Q: How does an antibody grip a helical surface where leucines and alanines lie among amides and charged side chains?

A: It has to cover the greasy patches while giving the polar groups it buries a hydrogen-bond partner. Here that surface belongs to a winged helix-turn-helix transcriptional regulator from Bacillales. All structures and binding outcomes that follow are computed, not measured.

Q: The target sequence is: MKIVPDQCQVSQAMDVIIGKWKLAILLHLLAHGPTRFGALQRAVPAVTPKVLTQQLRELEEEDIINRNVYPENPPKVEYDISTYGQSLEPILNAMHQWGLDHMAYKQTRDKKEDNGV

The starting antibody Fv is: VH: QVQLQESGPGLVKPSETLSLTCTVSGGSMRRYYWSWIRQPPGKGLEWIGYINDIGLSKYNPSLKSRVTISVDTAKNQFSLNLNSVTAADTAVYYCARILNGLLVLLRGEPGSEVWGQGTPVTVSS VL: DIVMTQSPLSLPVTPGEPASMSCRSSQSLLLSNGNNILDWYLQKPGQSPQLLIYLASKRASGVSDRFSGSGSGTNFTLKISRVEAEDVGVYYCMQKFATPFTFGPGTKVDIK

With the heavy chain (HC) and light chain (LC) each numbered sequentially, what does HC Arg31→Tyr do?

A: In CDR-H1, Arg31 lies against target Gln86 and Glu89, hydrogen-bonding to the former and forming a salt bridge with the latter. Predicted affinity is essentially unchanged, so the baseline stays. Tyrosine keeps the Gln86 bond, rests on both residues and reaches target Pro90. New contacts there and elsewhere may offset the lost charge pair.

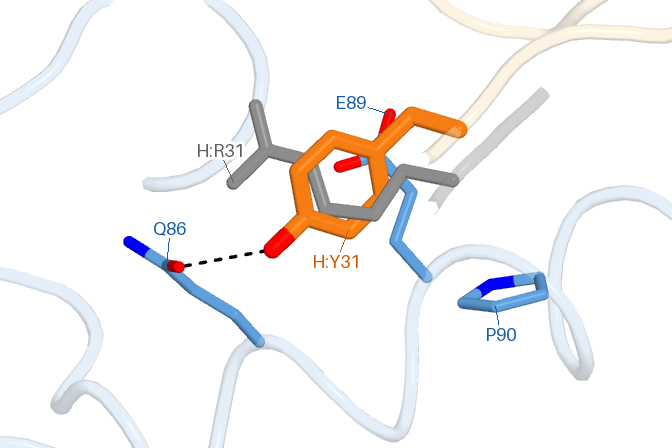
HC Arg31→Tyr beside target Gln86, Glu89 and Pro90, with the old side chain gray, the new one orange and target residues blue. Dashes in these pictures mark polar contacts in a single prediction; the discussion ignores those that don't recur across predictions.

Q: What about HC Leu105→Gly, in CDR-H3?

A: Leu105 only grazes target His96. The variant is predicted to bind far worse and is dropped. It yields no reliable complex to inspect, but flexible glycine may loosen a loop that leucine helps to shape.

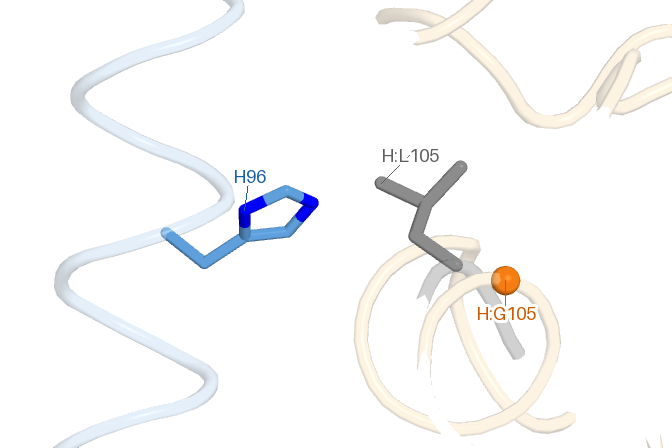
HC Leu105→Gly near target His96.

Q: And LC Phe101→Leu, in CDR-L3?

A: The ring rests against target Gln97. Predicted affinity falls sharply, and phenylalanine stays. The model cannot place this variant with confidence. Perhaps a broad, flat ring supports Gln97 and the neighboring loops in a way leucine cannot.

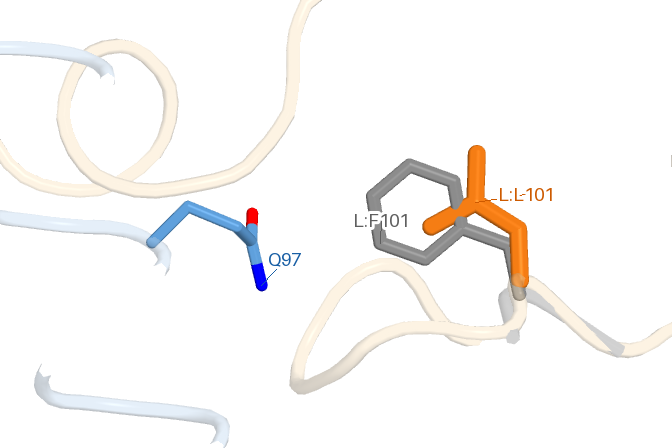
LC Phe101→Leu near target Gln97, with the variant laid onto the earlier design's pose.

Q: How does HC Asn100→Leu fare?

A: This CDR-H3 asparagine brushes target Glu89 and Asn93. The predicted effect is neutral, leaving the baseline as it is. Leucine makes no lasting target contact, while LC Leu31 picks up target Leu100. The amide apparently contributes little in this design.

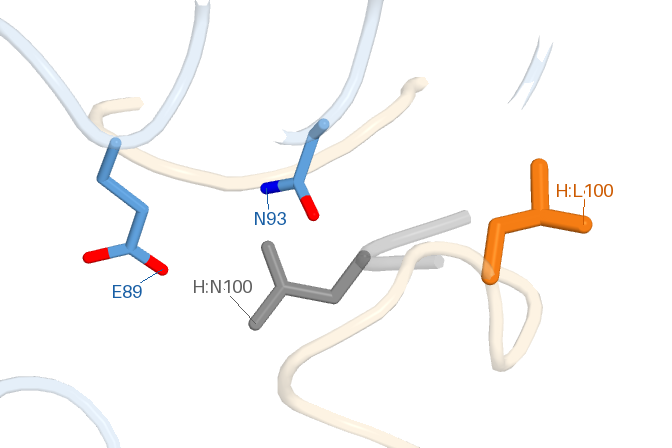
HC Asn100→Leu near target Glu89 and Asn93.

Q: What happens with HC Ile98→Ser?

A: Ile98, at the base of CDR-H3, has no consistent contact with the target. Predicted affinity rises, and this becomes the baseline. Serine makes no lasting contact either, and HC Arg31 loses its packing and salt bridge with target Glu89. The contacts do not explain the gain, though a smaller residue might let the loop settle differently.

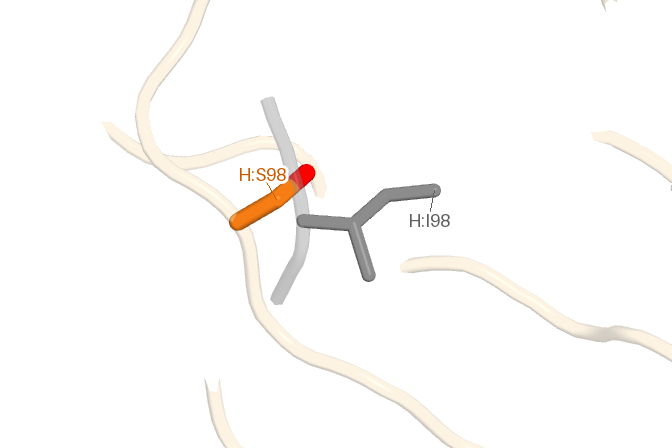
HC Ile98→Ser, with no target residue close enough to be drawn.

Q: With Ser98 in place, what does HC Leu102→Asn do?

A: Leu102 of CDR-H3 nestles among target Leu27, Leu92, Asn93 and His96, and its backbone hydrogen-bonds to Asn93. The variant is less likely to bind, by the model, and is set aside. Asparagine bonds to Asn93 and touches His96 but gives up both leucines, and HC Tyr33 loses its bonds to target Asn93 and Gln97. An amide is probably a poor match for this greasy patch.

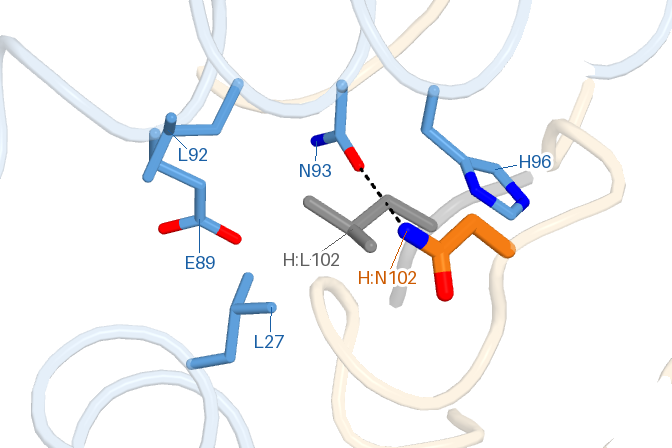
HC Leu102→Asn among target Leu27, Glu89, Leu92, Asn93 and His96.

Q: And HC Tyr50→Val, in CDR-H2?

A: Tyr50 just skims target Gln97. The variant is predicted to bind about as well, so tyrosine remains. Valine has no persistent target contact, suggesting that the ring's light touch matters little.

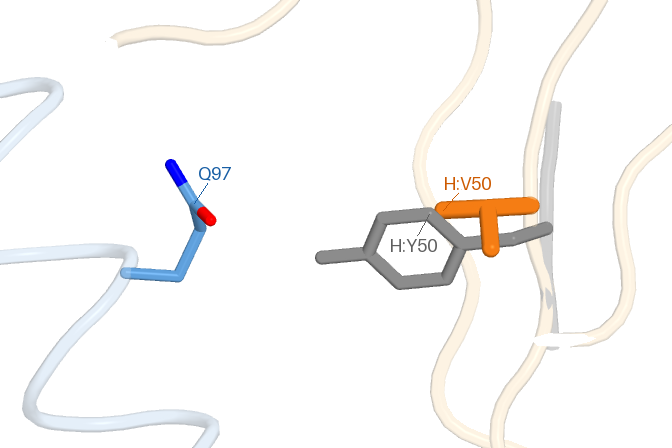
HC Tyr50→Val near target Gln97.

Q: What comes of HC Leu106→Gln?

A: This CDR-H3 leucine sits against target Ala31. The predicted effect is negative, and the baseline holds. Glutamine still meets Ala31, but HC Tyr33 loses its bonds to target Asn93 and Gln97, and HC Asn100 slips off Asn93. A polar group facing alanine's methyl may unsettle the fit. As in the Leu102 round, the HC Arg31 salt bridge returns without rescuing the design.

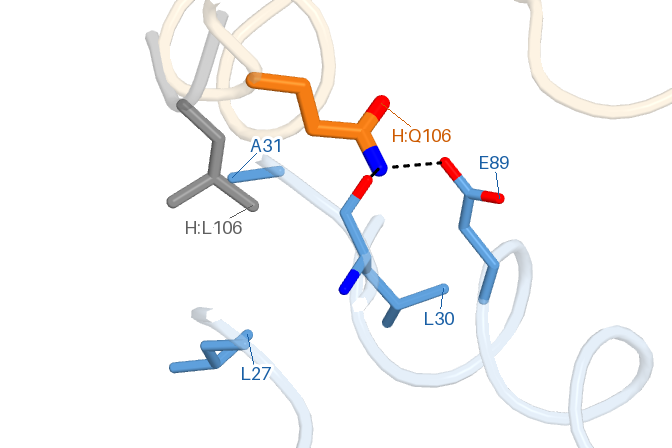
HC Leu106→Gln near target Leu27, Leu30, Ala31 and Glu89.

Q: What does HC Arg31→Ser do on this baseline?

A: Arginine now makes only glancing contact with target Glu89. Predicted affinity rises, and serine is carried forward. Its hydroxyl can hydrogen-bond to Glu89, a bond that appears in the model, and LC Leu31 gains contact with target Leu100 and Met103. A short donor may serve better than a long, loosely engaged one. The neutral tyrosine result, on the earlier baseline, also suggests that positive charge is dispensable.

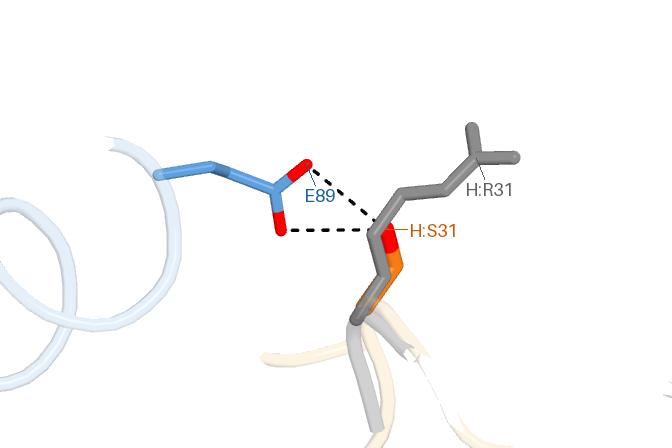
HC Arg31→Ser beside target Glu89.

Q: And HC Tyr33→Glu, in the same loop?

A: Tyr33 leans on target Asn93 and hydrogen-bonds to it and to Gln97. The variant is predicted to bind better and becomes the baseline. Glutamate retains only the Asn93 bond. A carboxylate is a strong acceptor for an amide, which may help, but the contacts alone do not account for the gain.

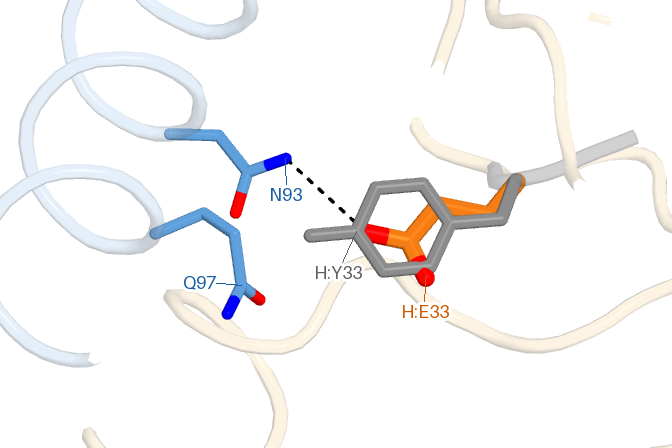
HC Tyr33→Glu beside target Asn93 and Gln97.

Q: How about HC Leu103→Phe, in CDR-H3?

A: Leu103 fits against target Leu30 and Glu89. The predicted effect is strongly negative, so leucine stays. Phenylalanine touches the same residues, but HC Arg107 loses its hydrogen bond to the backbone of target Leu30. The larger ring may nudge the loop out of position.

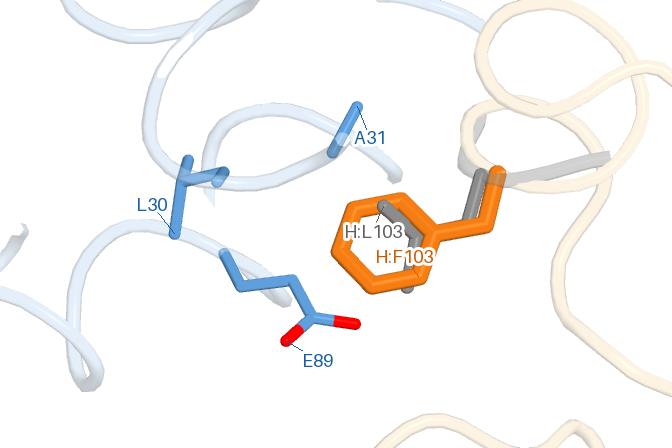
HC Leu103→Phe near target Leu30, Ala31 and Glu89.

Q: What does LC Ala98→Val do?

A: This CDR-L3 alanine lightly touches target Gln97, Leu100, Asp101 and Ala104. Predicted affinity falls, and the substitution is discarded. Valine presses against Leu100 and Ala104, but HC Glu33 loses its bond to target Asn93 and LC Phe97 leaves target Met103. The extra bulk probably shifts the antibody at the expense of other contacts.

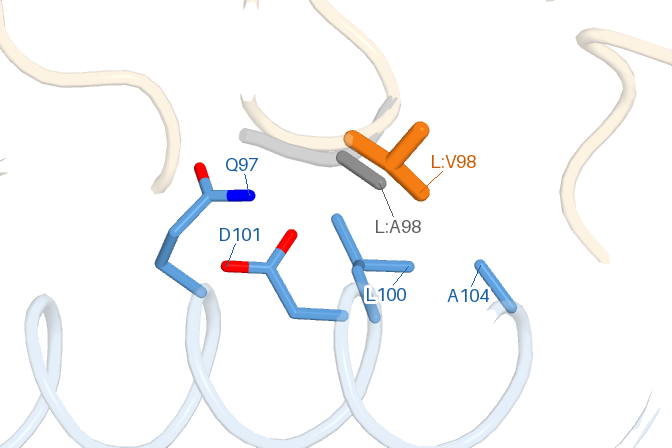
LC Ala98→Val near target Gln97, Leu100, Asp101 and Ala104.

Q: And HC Leu103→Met?

A: Again the starting point is leucine against target Leu30 and Glu89. This variant is much less likely to bind, by the model, and is not kept. Methionine leaves both partners for target Ala31. Since phenylalanine is also hydrophobic and also fares badly, leucine's compact, branched shape seems to be what counts.

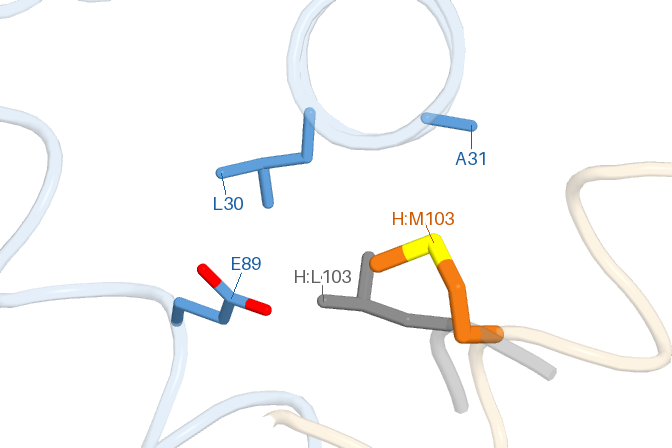
HC Leu103→Met near target Leu30, Ala31 and Glu89.

Q: What happens with HC Gly101→Ser?

A: Gly101 in CDR-H3 makes faint contact with target Asn93 and His96. The variant is predicted to bind worse, so glycine stays. Serine's backbone hydrogen-bonds to Asn93, and HC Arg30 gains a bond to the backbone of target Gln86. These additions do not explain the loss, but the loop may need a bend that glycine adopts more easily.

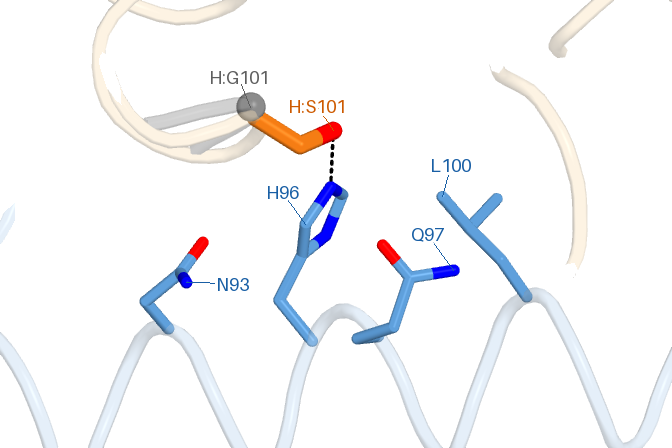
HC Gly101→Ser near target Asn93, His96, Gln97 and Leu100.

Q: Which design comes out best overall?

A: The one carrying HC Ile98→Ser, Arg31→Ser and Tyr33→Glu. It is predicted to bind far better than the start, with a confidently modelled interface.

Its sequence is: VH: QVQLQESGPGLVKPSETLSLTCTVSGGSMRSYEWSWIRQPPGKGLEWIGYINDIGLSKYNPSLKSRVTISVDTAKNQFSLNLNSVTAADTAVYYCARSLNGLLVLLRGEPGSEVWGQGTPVTVSS VL: DIVMTQSPLSLPVTPGEPASMSCRSSQSLLLSNGNNILDWYLQKPGQSPQLLIYLASKRASGVSDRFSGSGSGTNFTLKISRVEAEDVGVYYCMQKFATPFTFGPGTKVDIK

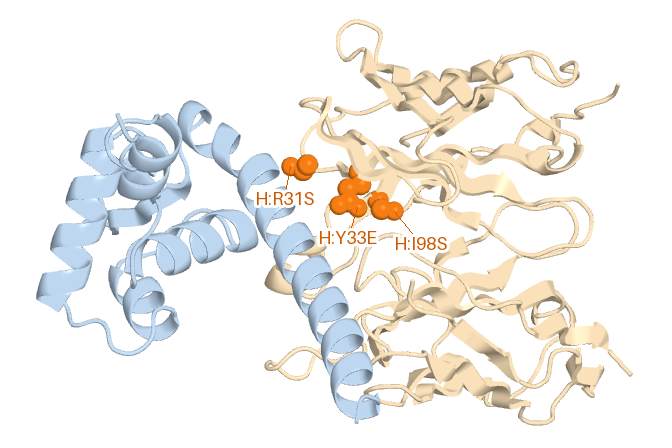
The whole final complex, with the target pale blue, the binder pale orange and side chains that differ from the start as orange spheres.

Q: So what does this target want from a binder?

A: The predictions favor a leucine-rich CDR-H3: HC Leu102 against target Leu27, Leu92, Asn93 and His96, HC Leu103 against target Leu30 and Glu89, and HC Leu106 against target Leu27 and Ala31. HC Gly101, Leu105 and Ser98 are favored too, possibly for loop shape.

Alongside, they favor polar partners: HC Ser31 for target Glu89 and HC Glu33 for target Asn93, with aromatic LC Phe101 against target Gln97. The final model also has HC Arg107 bonding to the target backbone, HC Lys58 and LC Thr99 engaging target Asp101, and LC Phe97 covering target Leu100 and Met103, though no round tests those positions.

The predictions argue against amides at HC 102 and 106, other hydrophobic shapes at HC 103, and added bulk at HC 101 or LC 98. They also caution against trusting a new hydrogen bond or salt bridge in isolation, or trimming a residue merely because it hardly meets the target.